# Mutations in a minibinder against a TfoX N-terminal domain-containing protein

The target was a TfoX N-terminal domain-containing protein from Pseudomonadota.

Target sequence: MASDPGIVAFILEQIASAGDVRARPMFGEYGLYCDDRMVAMVCDDQLFVKPTPGGRAYVSAGADAGAVDEAPRYPGAKPCLLIDADRWDDADWLAGLVRISAAELPLPKPKAPKPKVPKTPKPRPPR

Starting binder sequence: NGNFEPRVFLEMLRRIFRERVGDEKLRRRLTRELYIRFARDMATTRPSRAAQERALRAGLAELLA

Computed backbone of the complex, before any changes:
Amino acid sequence: MASDPGIVAFILEQIASAGDVRARPMFGEYGLYCDDRMVAMVCDDQLFVKPTPGGRAYVSAGADAGAVDEAPRYPGAKPCLLIDADRWDDADWLAGLVRISAAELPLPKPKAPKPKVPKTPKPRPPR
Amino acid sequence: NGNFEPRVFLEMLRRIFRERVGDEKLRRRLTRELYIRFARDMATTRPSRAAQERALRAGLAELLA
């Protein structure tokens, strides 16, 4: 099944304050990135956030005590934090969760050797 | 024709609903629902900002009728 790109666009606008956010389509699903870390996915019109200790604590503090919905994105996948659409409506809250997730997820491994380039780096505008 | 910028469109929705709906939770949910309903059409047809606002106000009037 595919996810509605309108839902993805809405979520991106709600989390824009968290950092450099973008979506990448993957066979009708979407990976959501913040500062180059995949923090979440949108599958079947549902938002799944990669679990981290701070993220679990953040979600459980928000509503009914201790109630954290976890579900796999598909049968056999690792469980993620399933974020109800009512929570997407609070942009400050949702961006806060994304910030925590981005801060707690591991940095990507370096792919190539570190070049010794004596050139002045150009700053990149955010996208 | 005009531009479609998702952030501007979302802010327009928020402004319109703030004028008409006092309950914040309901306002936020309706904003999401109208955004998702109209964003694709607006991105495709790219109406002027004034036309976008007129369409959103008409959609809100239908919801509240």
């Amino acid at each position: 099944m595919a996810s509605d790109p309108g839902i993805v666009a809405f979520i991106l606008e709600q989390i824009a304050s968290a950092g450099d956010v973008r979506a990448r389509p993957m066979f009708g699903e979407y990976g959501l990135y913040c500062d180059d870390r995949m923090v979440a996915m949108v599958c079947d019109d549902q938002l799944f956030v990669k679990p981290t200790p701070g993220g679990r604590a953040y979600v459980s503090a928000g509503a009914d005590a201790g109630a954290v919905d976890e579900a796999p994105r598909y049968p056999g996948a690792k469980p993620c934090l399933l974020i109800d659409a009512d929570r997407w409506d609070d942009a400050d809250w949702l961006a806060g969760l994304v910030r925590i997730s981005a801060a707690e997820l591991p940095l990507p491994k370096p792919k190539a050797p570190k070049p010794k380039v004596p050139k002045t780096p150009k700053p990149r505008p955010p996208r | 024709n005009g531009n479609f910028e998702p952030r501007v469109f979302l802010e327009m929705l928020r402004r319109i609903f703030r004028e008409r709906v006092g309950d914040e939770k309901l306002r936020r949910r309706l904003t999401r629902e109208l955004y998702i309903r109209f964003a694709r059409d607006m991105a495709t047809t790219r109406p002027s900002r004034a036309a976008q606002e007129r369409a959103l106000r008409a959609g809100l009037a239908e919801l509240l009728a």

All structures and binding outcomes described here were predicted by computation, not measured.

## Mutant 1: R28N

R28N was predicted to leave binding about the same as in the starting design, which served as the first baseline. Binder Arg28, in helix 2, had rested against target Asp89 and Asp90 and formed a salt bridge with Asp90. The shorter, neutral asparagine kept only the Asp89 contact, which suggested that the bridge contributed little. The mutation was not kept.

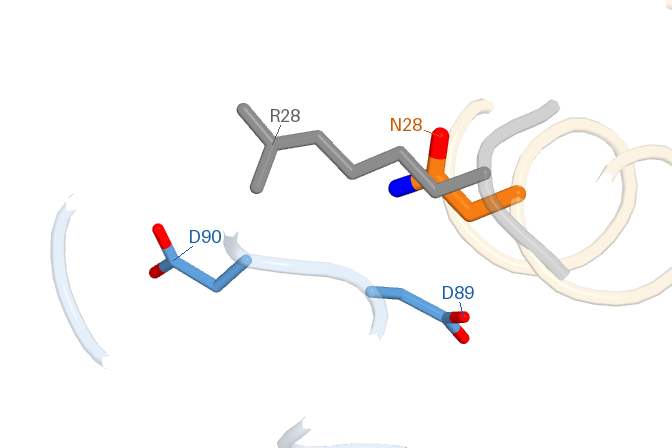
R28N beside target Asp89 and Asp90, with the old side chain in gray, the new one in orange and the target's residues in blue. Only one of the repeated predictions is pictured each time, with dashes for its possible hydrogen bonds; the description keeps to bonds found in a majority of the models.

## Mutant 2: R32L

R32L was predicted to weaken binding greatly. In helix 2, binder Arg32 had lain against target Phe10, Ala85, Trp88 and Asp89 while forming salt bridges with Asp86 and Asp89. With leucine, the binder could not be placed reliably on the target. Leucine is hydrophobic but has neither arginine's reach nor its charge, and this partly aromatic, partly acidic site probably needed one or both. Arg32 stayed.

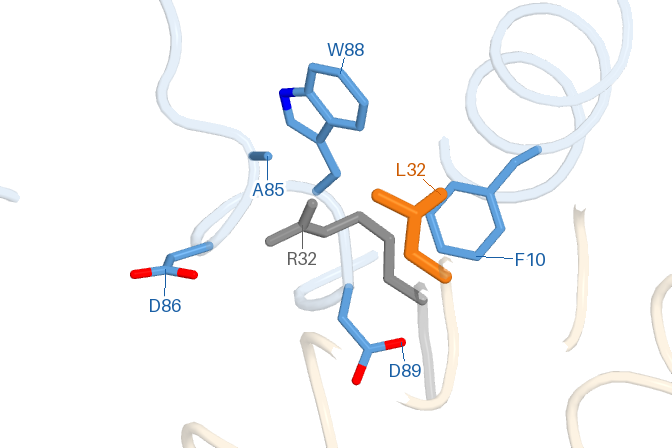
R32L with target Phe10, Ala85, Asp86, Trp88 and Asp89.

## Mutant 3: Y35F

The Y35F mutation was predicted to strengthen binding by a large margin, and this mutant became the baseline. Both rings, projecting from binder helix 2, packed against target Ala9 and Phe10, so the contacts alone did not explain the gain. Phenylalanine lacks only tyrosine's hydroxyl, and that polar group may have been costly to bury against a nonpolar patch.

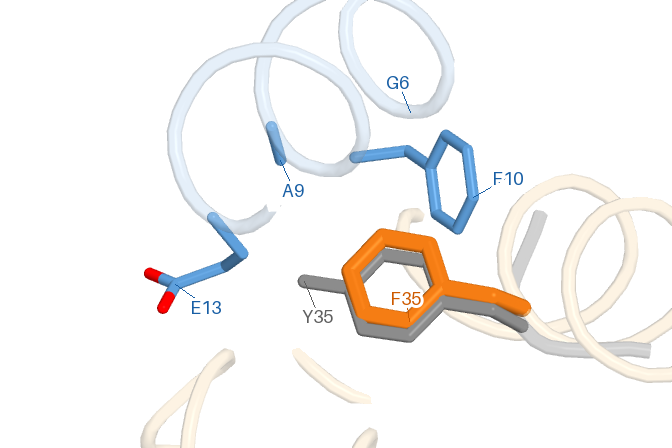
Y35F with target Gly6, Ala9, Phe10 and Glu13.

## Mutant 4: I36N

Binding was predicted to be severely impaired by I36N, and the mutation was dropped. Binder Ile36, in helix 2, had covered target Gly6 and Ile7, whereas the asparagine mutant gave no dependable model of the complex. A polar amide was probably a poor substitute for a branched hydrocarbon on a surface with no side chains to hydrogen-bond to.

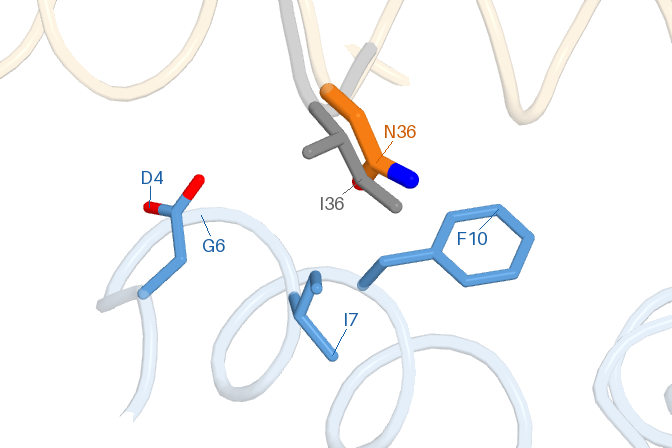
I36N with target Asp4, Gly6, Ile7 and Phe10.

## Mutant 5: F35S

F35S was predicted to weaken binding sharply. Where the binder's ring had sat against target Ala9 and Phe10, the small serine only grazed Phe10. In helix 1, binder Arg7 also took over from Pro6 in contacting target Glu13. Loss of the ring's nonpolar surface was the likeliest cause, and Phe35 was retained.

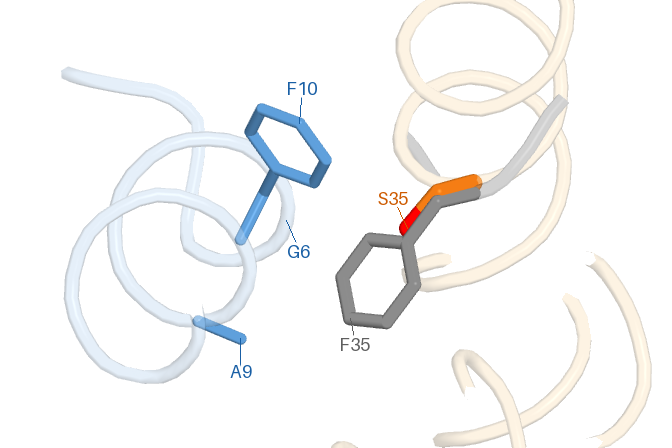
F35S with target Gly6, Ala9 and Phe10.

## Mutant 6: R28H

R28H was predicted to impair binding and was set aside. Histidine preserved the contact that binder Arg28 had made with target Asp89 but lost the salt bridge to Asp90. Asparagine had lost the same bridge without a clear penalty, though on the earlier baseline, so the contacts did not fully account for this result.

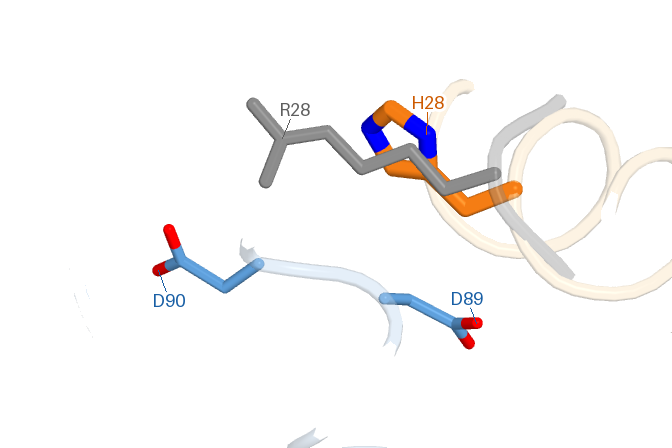
R28H with target Asp89 and Asp90.

## Mutant 7: R40S

R40S was predicted to make little difference to binding, so the baseline stood. Binder Arg40, in helix 2, had formed a salt bridge with target Asp4, while serine merely brushed Asp4, Pro5 and Gly6. Charge pairs exposed to water often yield little net benefit, which may have been the case here.

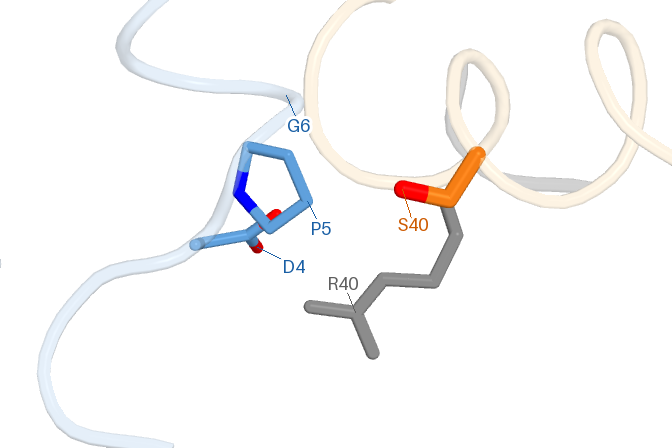
R40S with target Asp4, Pro5 and Gly6.

## Mutant 8: R7Y

The R7Y mutation was predicted to weaken binding. Binder Arg7, in helix 1, had made only glancing contact with target Glu13. Tyrosine did the same and also skimmed Pro123, Arg124 and Pro125 in the target's C-terminal tail. Removing a positive charge near Glu13 may have mattered, but such faint contacts offered no firm explanation. Arg7 was kept.

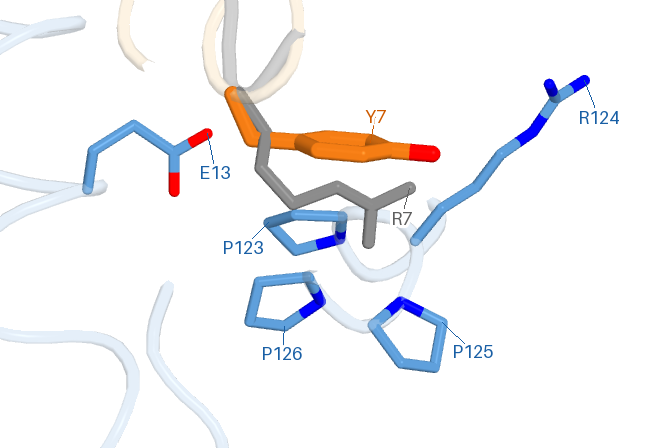
R7Y with target Glu13 and Pro123 to Pro126, the old binder overlaid on the new pose.

## Mutant 9: L10I

L10I was predicted to impair binding and was not carried forward. Like leucine, isoleucine at this position in binder helix 1 met target Phe10 and Glu13. However, the hydrogen bond from binder Arg14 to target Gln14 disappeared, and binder Arg7 settled against target Glu13. Isoleucine branches closer to the backbone, which may have altered how the helix lay on the target.

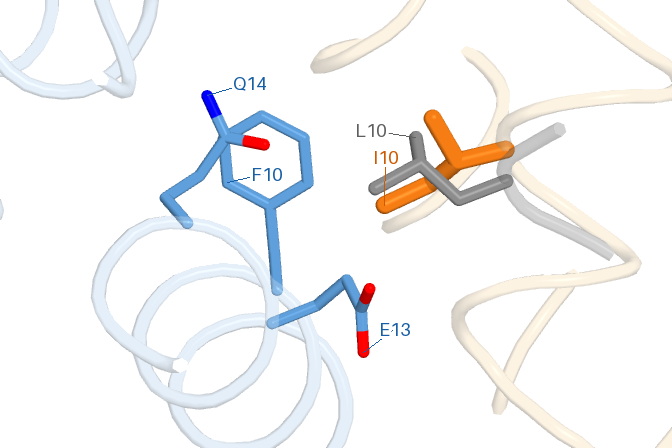
L10I with target Phe10, Glu13 and Gln14.

## Mutant 10: G22S

Predicted binding was essentially unchanged by G22S. The position lay in a binder loop, where neither glycine nor serine made lasting contact with the target. The loop appeared to tolerate a small side chain without gaining from it, and the baseline kept Gly22.

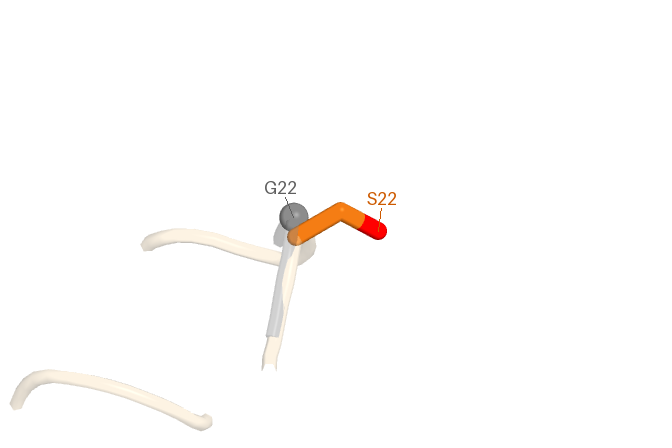
G22S, with no target residue near enough to be drawn.

## Mutant 11: R32A

R32A was predicted to impair binding severely and was discarded. Cutting binder Arg32 back to a methyl group left no trustworthy bound arrangement. The mutation removed both the charge that had paired with target Asp86 and Asp89 and the long chain that had reached target Phe10, Ala85 and Trp88, so the two losses could not be separated.

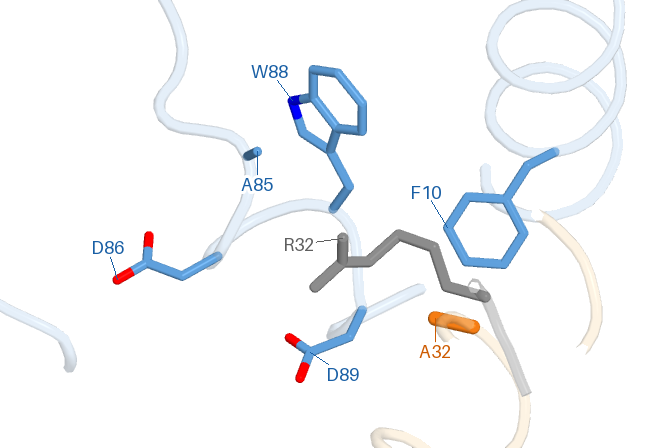
R32A with target Phe10, Ala85, Asp86, Trp88 and Asp89.

## Mutant 12: A39Y

A39Y was predicted to improve binding, and it joined Y35F in the baseline. Binder Ala39, in helix 2, had scarcely reached target Gly6, but tyrosine spread across Pro5, Gly6 and Ala9. Glycine leaves an open spot on a helix that a flat ring can cover. The gain probably came from extending the packed surface one helical turn beyond binder Phe35.

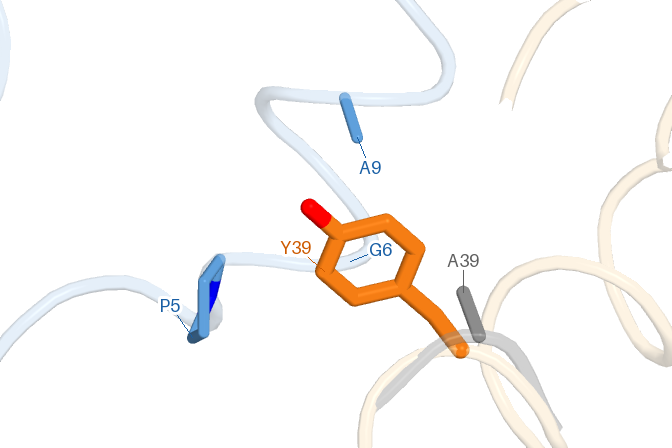
A39Y with target Pro5, Gly6 and Ala9.

## Mutant 13: R32V

On the new baseline, R32V was predicted to weaken binding drastically. The mutant had no reliable placement on the target. Short, uncharged valine presumably could not replace arginine's salt bridges to target Asp86 and Asp89 or its packing around target Phe10 and Trp88, in line with the leucine and alanine results. Binder Arg32 was retained.

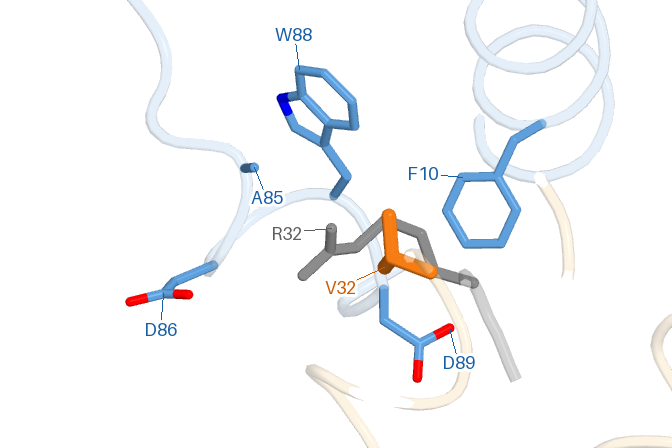
R32V with target Phe10, Ala85, Asp86, Trp88 and Asp89.

## Mutant 14: R28P

R28P was predicted to impair binding greatly and was rejected. Binder Arg28 had engaged target Asp89 and Asp90, but the binder now shifted, bringing its Pro28 against target Gly62 and Ala63. Binder Leu10 also lost its packing against target Glu13. Proline cannot donate a backbone hydrogen bond, so distortion of helix 2 was a plausible reason why it cost more than asparagine or histidine.

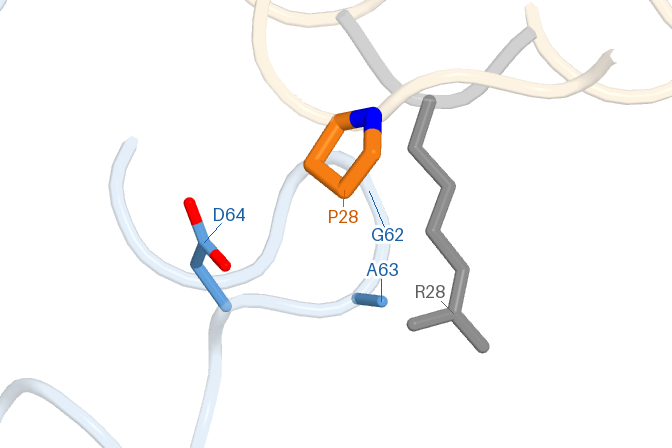
R28P with target Gly62, Ala63 and Asp64, the old binder overlaid on the new pose.

## Mutant 15: F17I

F17I was predicted to strengthen binding and was added to the baseline alongside Y35F and A39Y. Neither residue at this position in binder helix 1 touched the target consistently, so the contacts did not explain the gain. An indirect effect through the binder's own packing was one possibility.

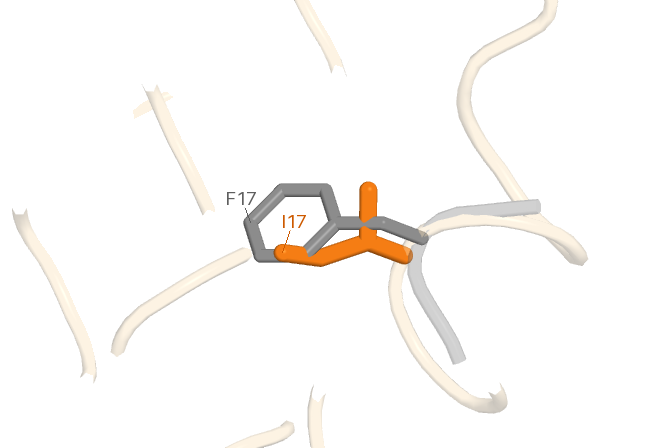
F17I, with no target residue near enough to be drawn.

## Mutant 16: A43K

A43K was predicted to have no appreciable effect on binding and was not adopted. Binder Ala43, a turn beyond Tyr39 in helix 2, had no persistent partner on the target, and the longer, positively charged lysine found none either. The position seemed to lie past the end of the interface.

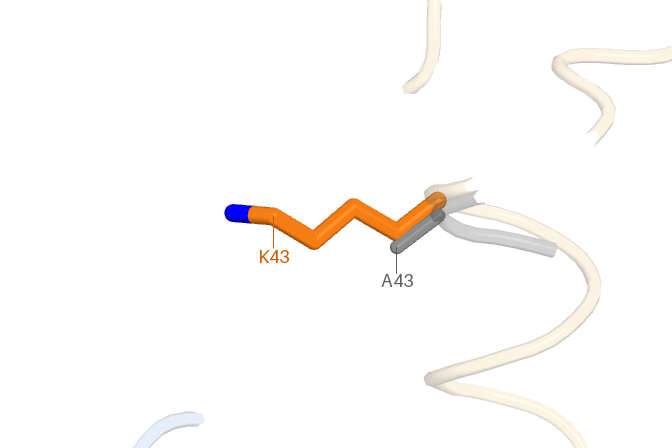
A43K, with no target residue close enough to appear.

## Mutant 17: R28K

With R28K, binding was predicted to stay about level. Lysine retained the positive charge of binder Arg28 and its contact with target Asp89, but neither packed against Asp90 nor bridged to it. As with asparagine, the bridge appeared dispensable. The baseline kept arginine.

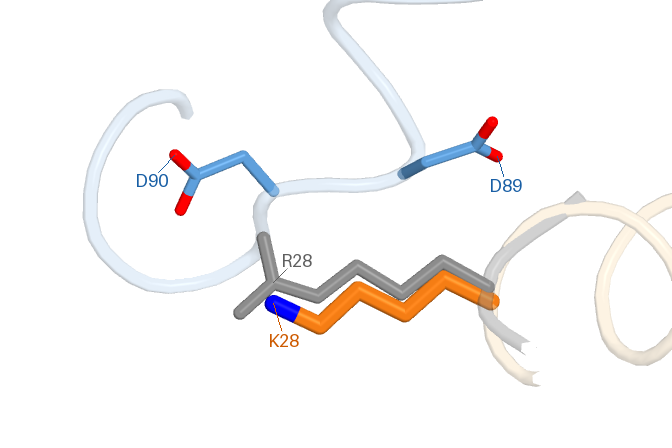
R28K with target Asp89 and Asp90.

## Mutant 18: R40Y

R40Y was predicted neither to improve nor to impair binding noticeably. In this baseline, binder Arg40 leaned on target Pro5 and no longer bridged to Asp4. Tyrosine made no sustained contact with the target, in contrast to the same side chain at neighboring position 39. The Pro5 contact from position 40 seemed to matter little, and the mutation was left out.

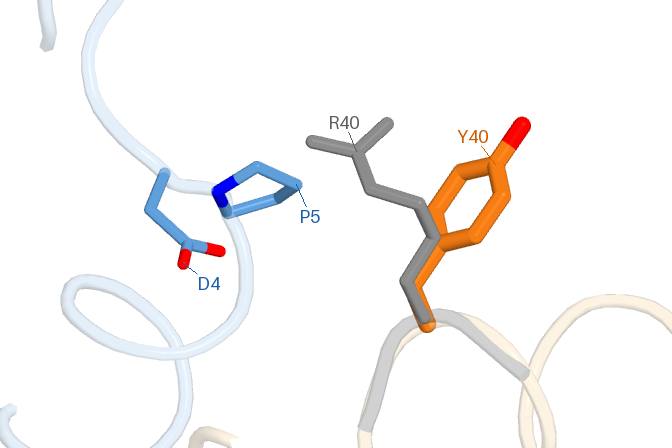
R40Y with target Asp4 and Pro5.

## Mutant 19: R40S

R40S, now on the baseline containing Tyr39 and Ile17, was again predicted to leave binding much as it was. Serine exchanged arginine's packing against target Pro5 for light contact with Asp4 and Pro5. This supported the inference that binder position 40 was peripheral, and the baseline did not change.

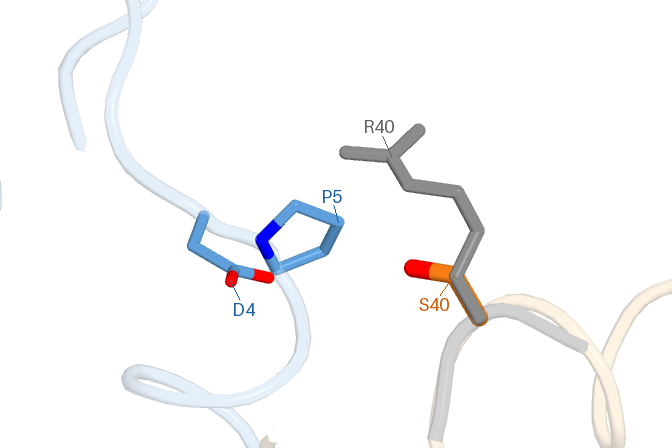
R40S with target Asp4 and Pro5.

## The final design: F17I, Y35F and A39Y

The best design in the series was mutant 15, which carried F17I, Y35F and A39Y. Together, these mutations were predicted to strengthen binding greatly relative to the starting design, and the interface was modelled with confidence.

Final binder sequence: NGNFEPRVFLEMLRRIIRERVGDEKLRRRLTRELFIRFYRDMATTRPSRAAQERALRAGLAELLA

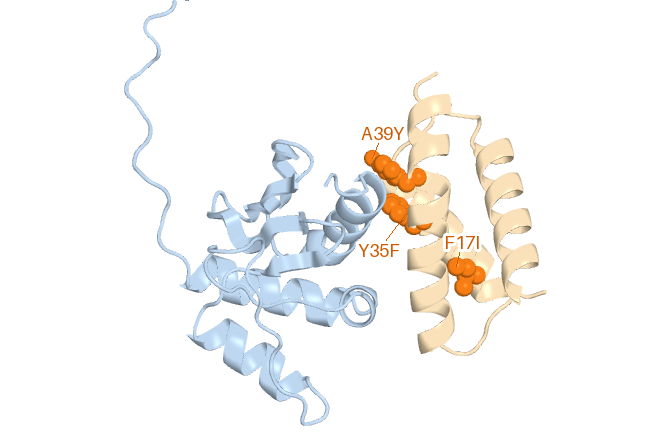
The whole final complex, with the target in pale blue, the binder in pale orange and the side chains that differ from the start as orange spheres.

## What the predictions favored

The predictions favored a nonpolar face on binder helix 2, laid against the target helix from Pro5 to Phe10. Position 35 did best with phenylalanine over target Ala9 and Phe10, and far worse with tyrosine or serine. Position 36 favored hydrophobic isoleucine over asparagine against target Gly6 and Ile7, and position 39 benefited from a tyrosine ring across target Pro5, Gly6 and Ala9.

Beside this face, binder position 32 called for a long, positively charged side chain. In the final model, its arginine packed against target Phe10 and Trp88, bridged to Asp86 and Asp89, and hydrogen-bonded to the backbone of Ala85. On binder helix 1, leucine was preferred to isoleucine at position 10, arginine to tyrosine at position 7 and, away from the interface, isoleucine to phenylalanine at position 17. Binder Pro6 and Arg14 contacted target Glu13 and Gln14, respectively, but were never varied.

The salt bridges from binder positions 28 and 40 appeared optional, and the mutations at positions 22 and 43 made little difference. The predictions argued against histidine at position 28, and most strongly against proline there, shorter uncharged residues at position 32, and polar groups at positions 35 and 36.